# Fitting a minibinder to an XRE family regulator

The site on this XRE family transcriptional regulator from Chitinophagaceae posed a mixed chemical problem. Its helices presented hydrophobic side chains close to acidic and basic ones, and covering such a surface risks stripping water from charges without giving them partners.

Target sequence: MNKEKRQKLIKQMIDKGDITLFKEIFDFYDITPVILHLKTNHATLTSHINNPSRLRMGKIISIADYFGVDDFKMITIVYNQIQAERKSKRRK

Starting 92-residue minibinder: NKKGEKGKIMFDDGMPPSASGKEHTLTYEVEVPEPEDEKGNKQLLELLGEVLKHFRKLEKETKGAPDEEVEKRHEEFKKKIKELVEEFKKLQ

Here is the predicted structure of the unmutated complex.
């Protein structure tokens, strides 16, 4: 499957609600092309996938552009993960 | 963990080149209270969406602009984000 077809699959999964957390993107998509798009490194992007509260707003937009996802949809799945992580900490 | 208190809206993003070719970096952060209920969560998502709209506008308006105008627009942007955050705080 070529890169463009894989990007569209991720977009479709986000639009349909099959992906609701930021990290879930990377269950279905290789991290390496995203690292190259963001001009970052593996350690940095992996850290943000595991703790998206550290993501800069410009990086969120860049990822939305990469997958062709609406900005609001992208920030929603980022926030869903941040919220889920905080709820887990507060209720333990 | 240094992140045990409040969420932040963070920018540390290189902007498109100015008229002189200089790549200005937008560096800014503001603390945002964590919402306690679903109404607050929706309001925060609306805030984040609005912030992203202003960031995209900033990128568009500063691309190819004089360096003095880029710096002025960066300061105006930070003020606008702060105002949006203060409005959000009043709703909490």
């Amino acid at each position: 499957m070529n890169k463009e077809k894989r990007q569209k699959l991720i977009k479709q999964m986000i639009d349909k609600g099959d992906i609701t957390l930021f990290k879930e993107i990377f269950d279905f998509y290789d991290i390496t092309p995203v690292i190259l798009h963001l001009k970052t490194n593996h350690a940095t992007l992996t850290s943000h996938i595991n703790n998206p509260s550290r993501l800069r707003m410009g990086k969120i937009i860049s990822i939305a552009d990469y997958f062709g996802v609406d900005d609001f949809k992208m920030i929603t799945i980022v926030y869903n993960q941040i919220q889920a992580e905080r709820k887990s900490k507060r209720r333990k | 963990n240094k992140k045990g208190e409040k969420g932040k809206i963070m920018f540390d993003d290189g902007m498109p080149p100015s008229a002189s070719g200089k790549e200005h970096t937008l560096t800014y952060e503001v603390e945002v209270p964590e919402p306690e209920d679903e109404k607050g969560n929706k309001q925060l998502l609306e805030l984040l969406g609005e912030v992203l709209k202003h960031f995209r506008k900033l990128e568009k308006e500063t691309k190819g602009a004089p360096d003095e105008e880029v710096e002025k627009r960066h300061e105006e942007f930070k003020k606008k984000i702060k105002e949006l955050v203060e409005e959000f705080k009043k709703l909490q």

All structures and effects on binding were computed by a predictive model, not measured. Each design changed binder residues in the parent sequence, meaning the best one so far.

## 1. M10F+F11N+L45K

On the binder's first strand, Met10 touched target Arg54 and Arg56 and paired backbones with target Met57, which binder Phe11 also touched. On its first helix, Leu45 covered target Phe72, Thr76 and Tyr79. The changes severely compromised predicted affinity. No reliable pose emerged, plausibly because two hydrophobic contact residues became polar.

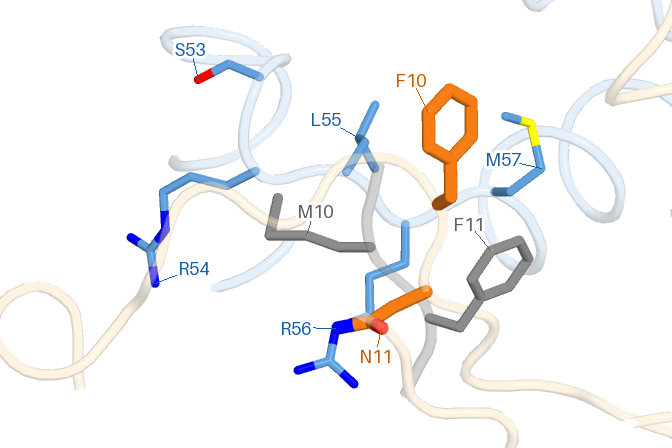
M10F and F11N near target Arg54, Arg56 and Met57, with old side chains gray, new ones orange and target residues blue. Dashes in these pictures mark polar contacts in a single prediction; some don't hold up in repeat predictions, and the text doesn't count them.

## 2. E34Q+L52W+F55H

Binder loop residue Glu34 touched target Arg86. From the binder helix, Leu52 met target Met57, Ile61, Asp71 and Ile75, while Phe55 met target Gly58 and Ile61. Against the parent sequence, this variant lost heavily on predicted affinity. Its placement was uncertain; tryptophan may have overfilled the leucine's space.

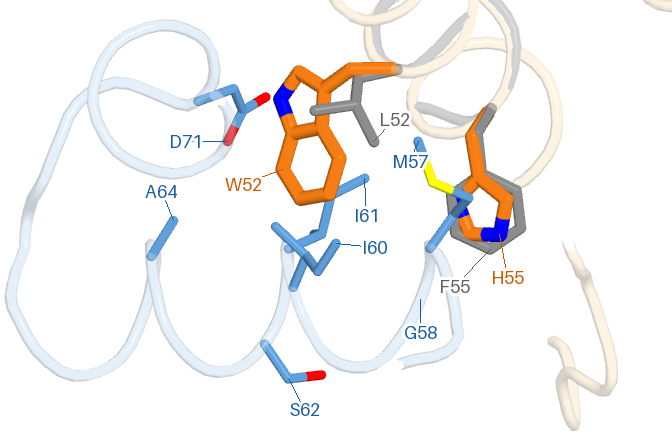
L52W and F55H, overlaid on the earlier pose, near target Met57, Gly58 and Ile61.

## 3. M10S+E46R

Binder Met10 lay against target Arg54 and Arg56, while helical Glu46 grazed target Phe72. The variant was predicted to bind far worse. The binder shifted, Ser10 only brushed the target, and hydrogen bonds to the target's Met57 and Gly58 backbones disappeared, suggesting that methionine had helped seat the strand.

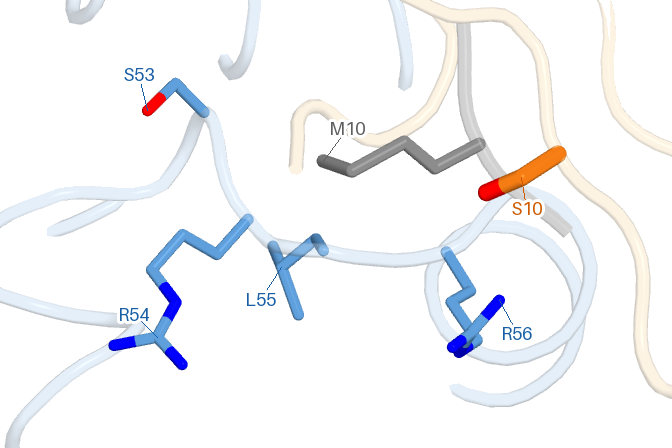
M10S beside target Ser53 through Arg56.

## 4. M10S+E34F+P35I+R56V

Besides the Met10 and Glu34 contacts, these changes involved binder Pro35, which grazed target Tyr79, and the binder's helical Arg56, which touched target Ile61 and formed salt bridges with Asp65 and Asp71. This form performed far worse than the parent in the model. It found no convincing pose, perhaps because strand packing and charge pairing went together.

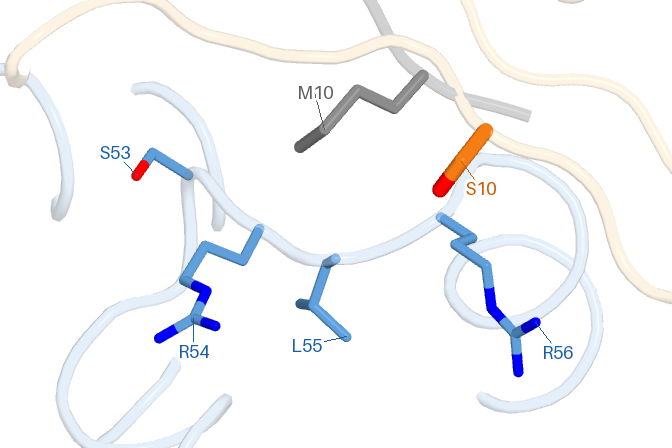
M10S near target Arg54 and Arg56.

## 5. K3Y+L48F+F55Q

Binder loop residue Lys3 had no stable contact, helical Leu48 touched target Ile75, and Phe55 covered target Gly58 and Ile61. On this prediction, binding would be much weaker. Tyr3 skimmed target Arg54 and Arg56, Phe48 added target Tyr79, and Gln55 kept only target Ile61. Losing the ring at 55 may have outweighed the additions.

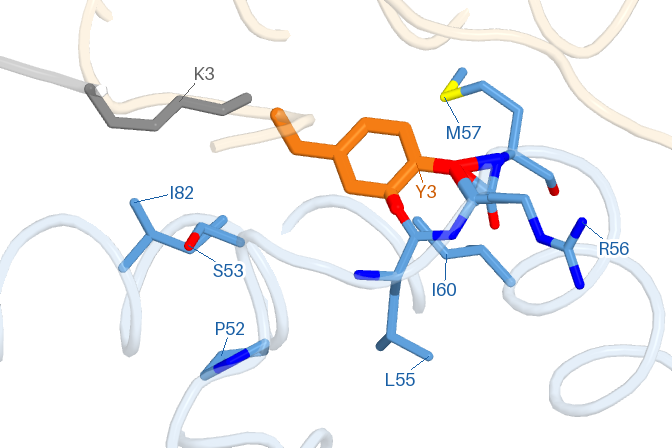
K3Y near target Leu55 and Arg56, with the old binder overlaid on the new pose.

## 6. K6R+D13R+E34F

Binder Lys6 grazed target Arg86, Glu34 rested against it, and Asp13 hydrogen-bonded from the strand to the target's Gly58 backbone. Predicted affinity came out about level, so the parent stayed. In a shifted pose, Arg13 kept that bond and added one to target Ser62, Phe34 met target Pro52 and Leu55, and binder Lys8 gained backbone pairing. Lost helix contacts may have offset these gains.

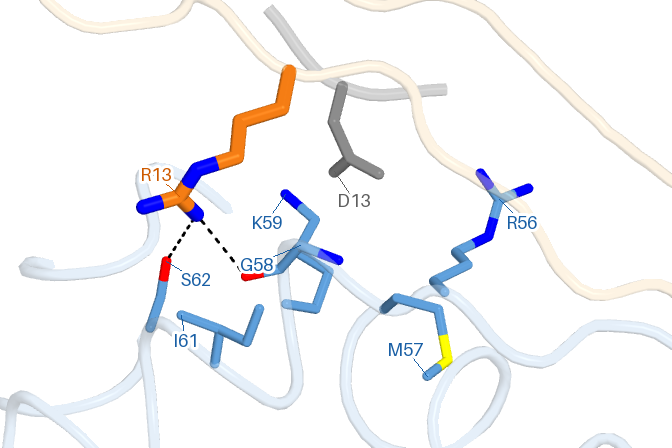
D13R near target Gly58 and Ser62.

## 7. E34R+L52N

Binder Glu34 adjoined target Arg86, and Leu52 sat among target Met57, Ile61 and Ile75. The changes sharply reduced predicted affinity. No dependable pose remained; like-charge repulsion at 34 and an amide in hydrophobic surroundings were both plausible causes.

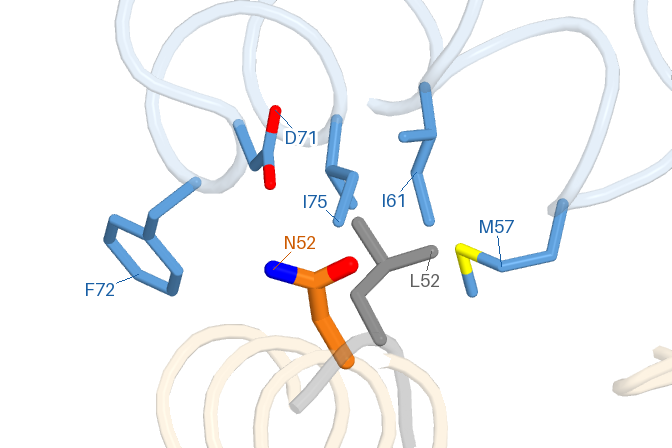
L52N among target Met57, Ile61 and Ile75.

## 8. E38Q+N41E

On the binder helix, Glu38 formed a salt bridge with target Lys87, and Asn41 hydrogen-bonded to target Tyr79. The variant fell far behind the parent in predicted affinity. Both bonds vanished. Glu41 still touched target Tyr79 and now hydrogen-bonded to target Gln83, apparently a poor exchange.

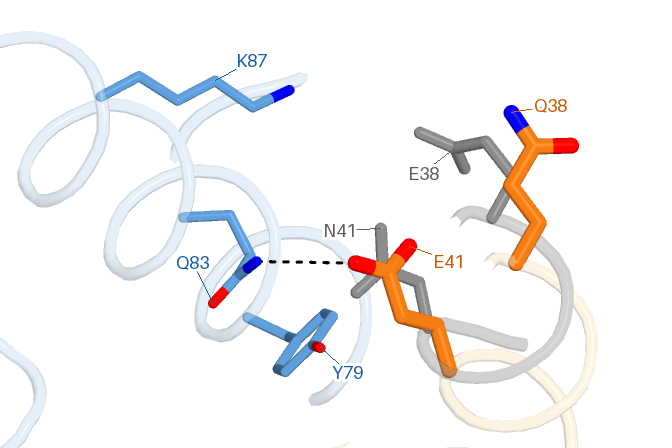
N41E and E38Q near target Tyr79, Gln83 and Lys87.

## 9. E34F+L44I+L48E+R56L

Binder Glu34, Leu44 and Leu48 touched target Arg86, Tyr79 and Ile75 respectively, and binder Arg56 bridged target Asp65 and Asp71. The variant was expected to bind far worse. It could not be placed reliably, possibly because it offered charge to a hydrophobic patch and hydrocarbon to an acidic one.

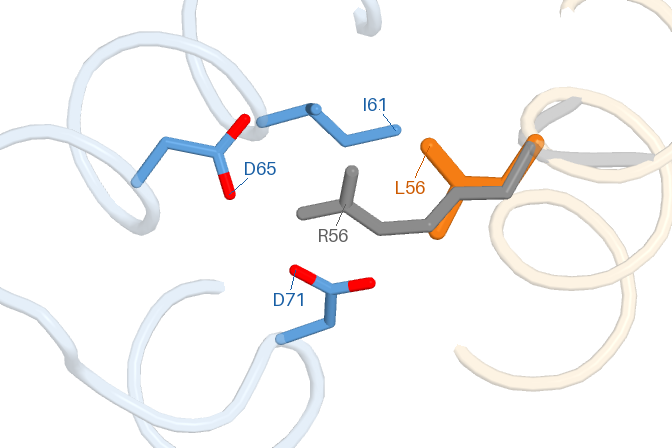
R56L, overlaid on the earlier pose, near target Ile61, Asp65 and Asp71.

## 10. F11S+P35Q+F55S

Binder Phe11 leaned on target Met57, Pro35 brushed target Tyr79, and Phe55 covered target Gly58 and Ile61. In the model, this form fared much worse than the parent. Its pose was unresolved; two small serines probably could not replace the aromatic packing.

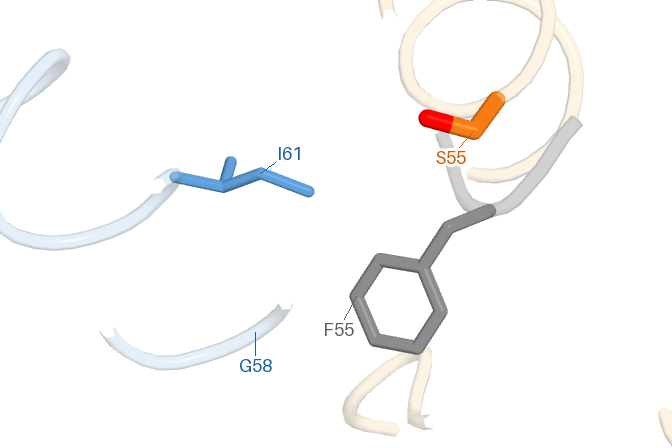
F55S beside target Gly58 and Ile61.

## 11. E34M+F55Y+E59L

Binder Glu34 touched target Arg86, Phe55 touched target Gly58 and Ile61, and helical Glu59 had no lasting partner. On this prediction, binding would be stronger, and all three changes entered the parent sequence. Met34 retained target Arg86, Tyr55 also reached target Met57, and Leu59 stayed unengaged. Binder Glu5 and Asp12 gained salt bridges to target Arg86 and Arg56 respectively, so the benefit may have been spread across the interface.

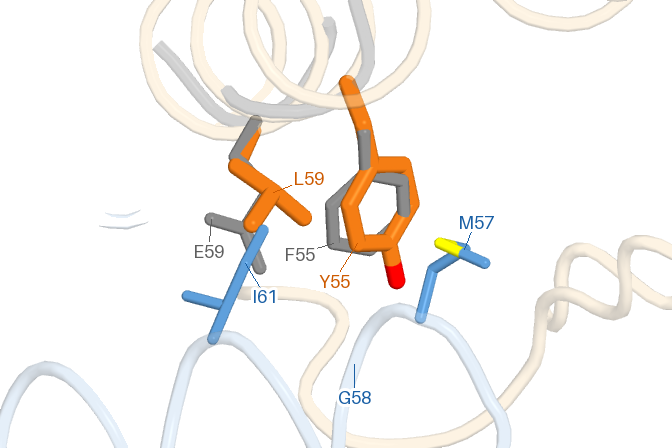
F55Y and E59L with target Met57, Gly58 and Ile61.

## 12. D12K+R56K

Binder Asp12 paired with target Arg56, and the binder's own Arg56 with target Asp65 and Asp71. Computed affinity went steeply down. Lys12 now faced a like charge, and Lys56 bridged only target Asp71, probably because lysine lacks arginine's broad, forked head. Either change could have been costly.

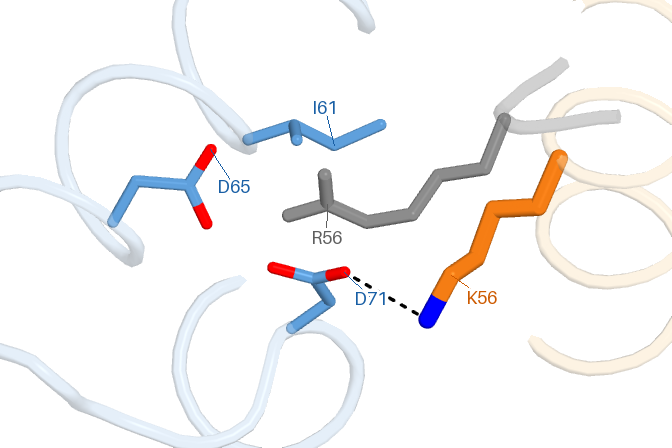
R56K near target Ile61, Asp65 and Asp71.

## 13. L52Y+Y55I+R56K

Binder Leu52, Tyr55 and Arg56 converged on target Ile61, with the arginine also holding both target aspartates. The changes badly compromised predicted affinity. No trustworthy pose resulted, leaving crowding at 52, the missing ring at 55 and poorer charge pairing as possible explanations.

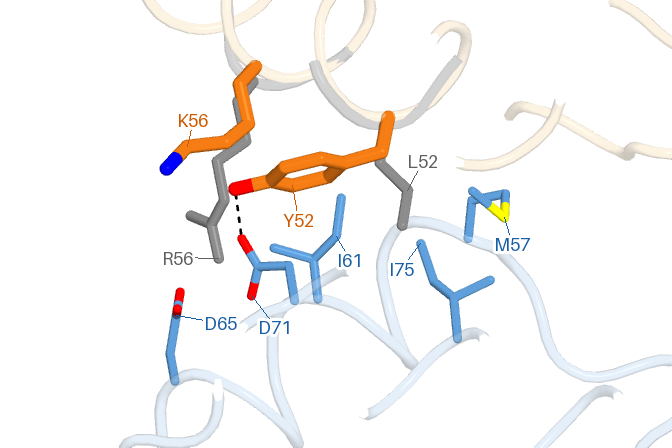
L52Y and R56K near target Ile61, Asp65 and Asp71.

## 14. D12E+L52Q

Binder Asp12 paired with target Arg56, while Leu52 touched target Met57, Ile61, Asp71 and Ile75. Against the parent, the variant lost on predicted affinity. Glu12 preserved the salt bridge, so the likelier cost was placing polar Gln52 against two target isoleucines.

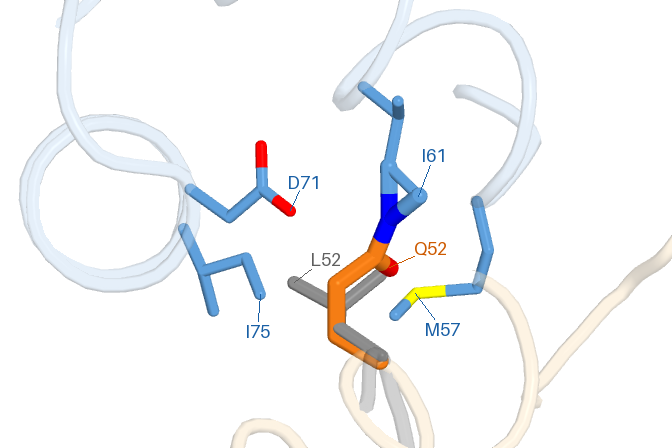
L52Q among target Met57, Ile61, Asp71 and Ile75.

## 15. M10E+M34Q+R56Y

Binder Met10 met target Arg54 and Met57, Met34 met target Arg86, and binder Arg56 engaged the target's aspartate pair. The variant was predicted to bind far worse. Its position was indeterminate, but tyrosine cannot form those salt bridges, which probably contributed.

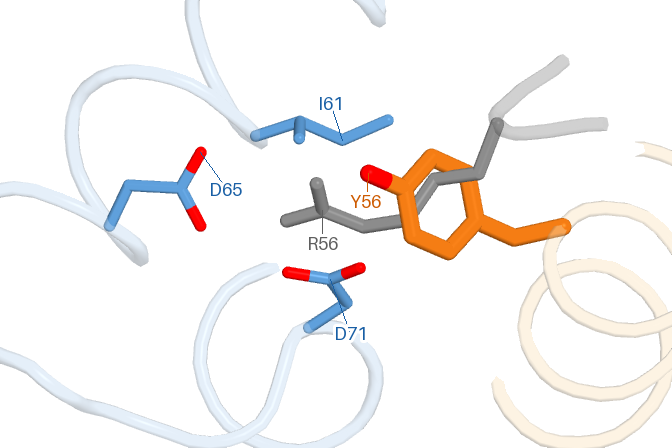
R56Y near target Ile61, Asp65 and Asp71.

## 16. G7F+E23Q

Neither Gly7 on the binder strand nor Glu23 in a binder loop touched the target consistently. This form outperformed the parent in the model, and both changes were kept. Phe7 lay against target Tyr79 and Ile82, binder Met34 also reached that tyrosine, and Gln23 remained unengaged. Added hydrophobic burial was the likely reason, although neither change was tested alone.

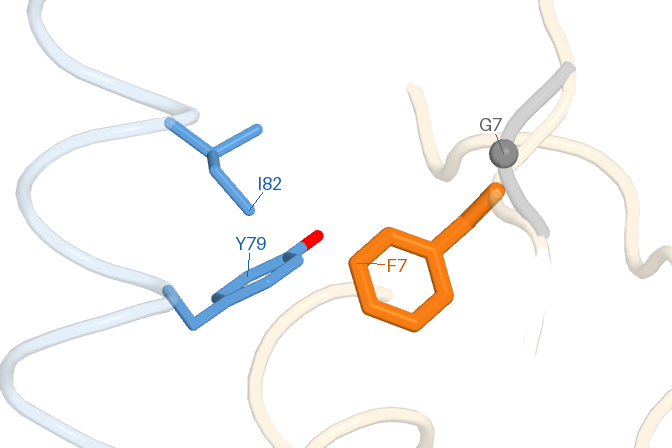
G7F beside target Tyr79 and Ile82.

## 17. E5D+E46Q+L48N+R56Q

Binder Glu5 paired with target Arg86, Glu46 grazed target Phe72, Leu48 touched target Ile75, and binder Arg56 bridged the target aspartates. On this prediction, binding would be much weaker. Asp5 and Asn48 kept their partners, Gln46 had none, and Gln56 made only a hydrogen bond to target Asp71. Lost salt bridges and polarity at 48 were plausible costs.

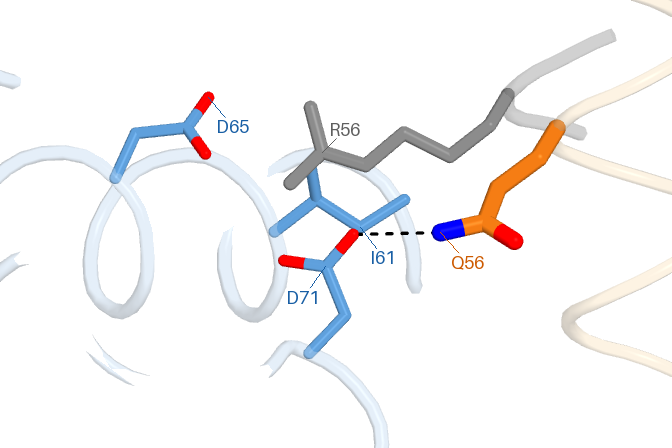
R56Q near target Ile61, Asp65 and Asp71.

## 18. K3N+G14P+P17K+L52A

Binder Lys3, Gly14 and Pro17 had no persistent contacts, whereas Leu52 touched target Met57, Ile61, Asp71 and Ile75. Computed affinity went up, and all four changes were carried forward. Ala52 touched only target Ile61, and the other three stayed unengaged. Binder Asp13 gained packing against target Gly58, but other contacts disappeared, so the contacts did not explain the improvement.

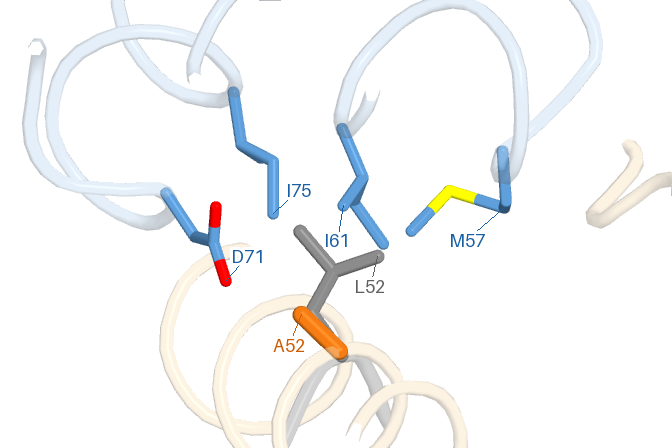
L52A with target Met57, Ile61, Asp71 and Ile75.

## 19. M10A+L44H+Y55R

Binder Met10 touched target Arg54 and Arg56, Leu44 touched target Tyr79, and Tyr55 covered target Gly58 and Ile61. The changes greatly reduced predicted affinity. Ala10 kept its backbone bond but lost target Arg54, His44 hydrogen-bonded to target Tyr79, and Arg55 retained only target Ile61. Binder Asp13 also lost its hydrogen bond, suggesting a looser fit around target Gly58.

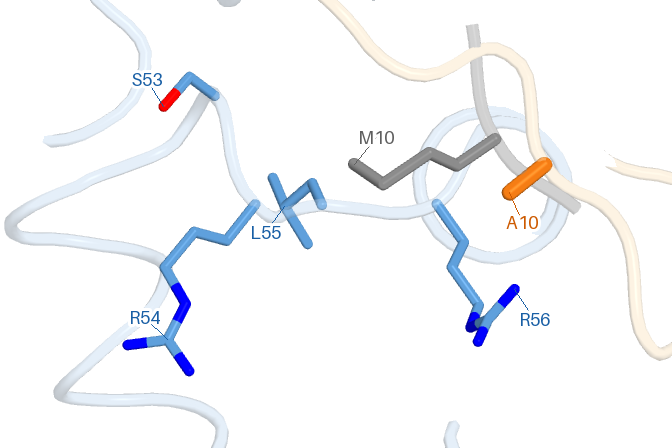
M10A beside target Ser53 through Arg56.

## What the predictions favored

Design 18 was the best overall, with a confidently modelled interface and far better predicted binding than the start. It carried K3N+G7F+G14P+P17K+E23Q+E34M+L52A+F55Y+E59L.

Final sequence: NKNGEKFKIMFDDPMPKSASGKQHTLTYEVEVPMPEDEKGNKQLLELLGEVAKHYRKLLKETKGAPDEEVEKRHEEFKKKIKELVEEFKKLQ

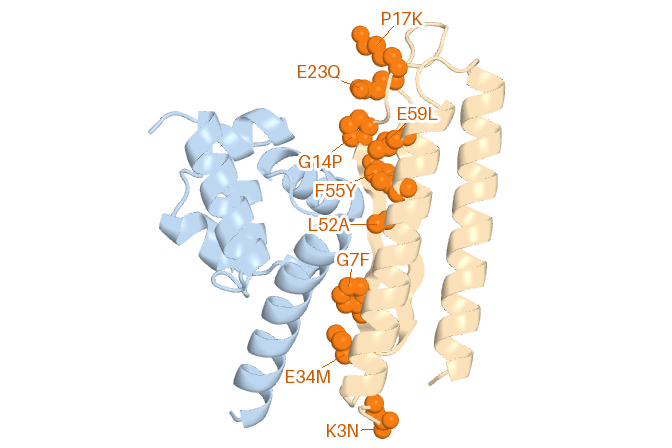
The final complex, with the target pale blue, the binder pale orange and side chains that differ from the start as orange spheres.

Because changes always came in groups, individual preferences remained inferences. On the binder strand, the predictions favored Met10 and Phe11 along target Arg54 to Met57, a hydrogen bond from position 13 to target Gly58, and an aromatic ring at 7 against target Tyr79. Acidic binder residues at 5 and 12 suited target Arg86 and Arg56.

On the binder helix, they favored Asn41 and leucines at 44, 45 and 48 against the target face running from Phe72 to Tyr79, phenylalanine or tyrosine at 55 over target Gly58 and Ile61, and arginine at 56 spanning target Asp65 and Asp71. Binder position 52 accommodated alanine or leucine. The predictions argued against aromatic or polar residues there, polar replacements for the other helix leucines, and giving up the binder's Met10 or Arg56.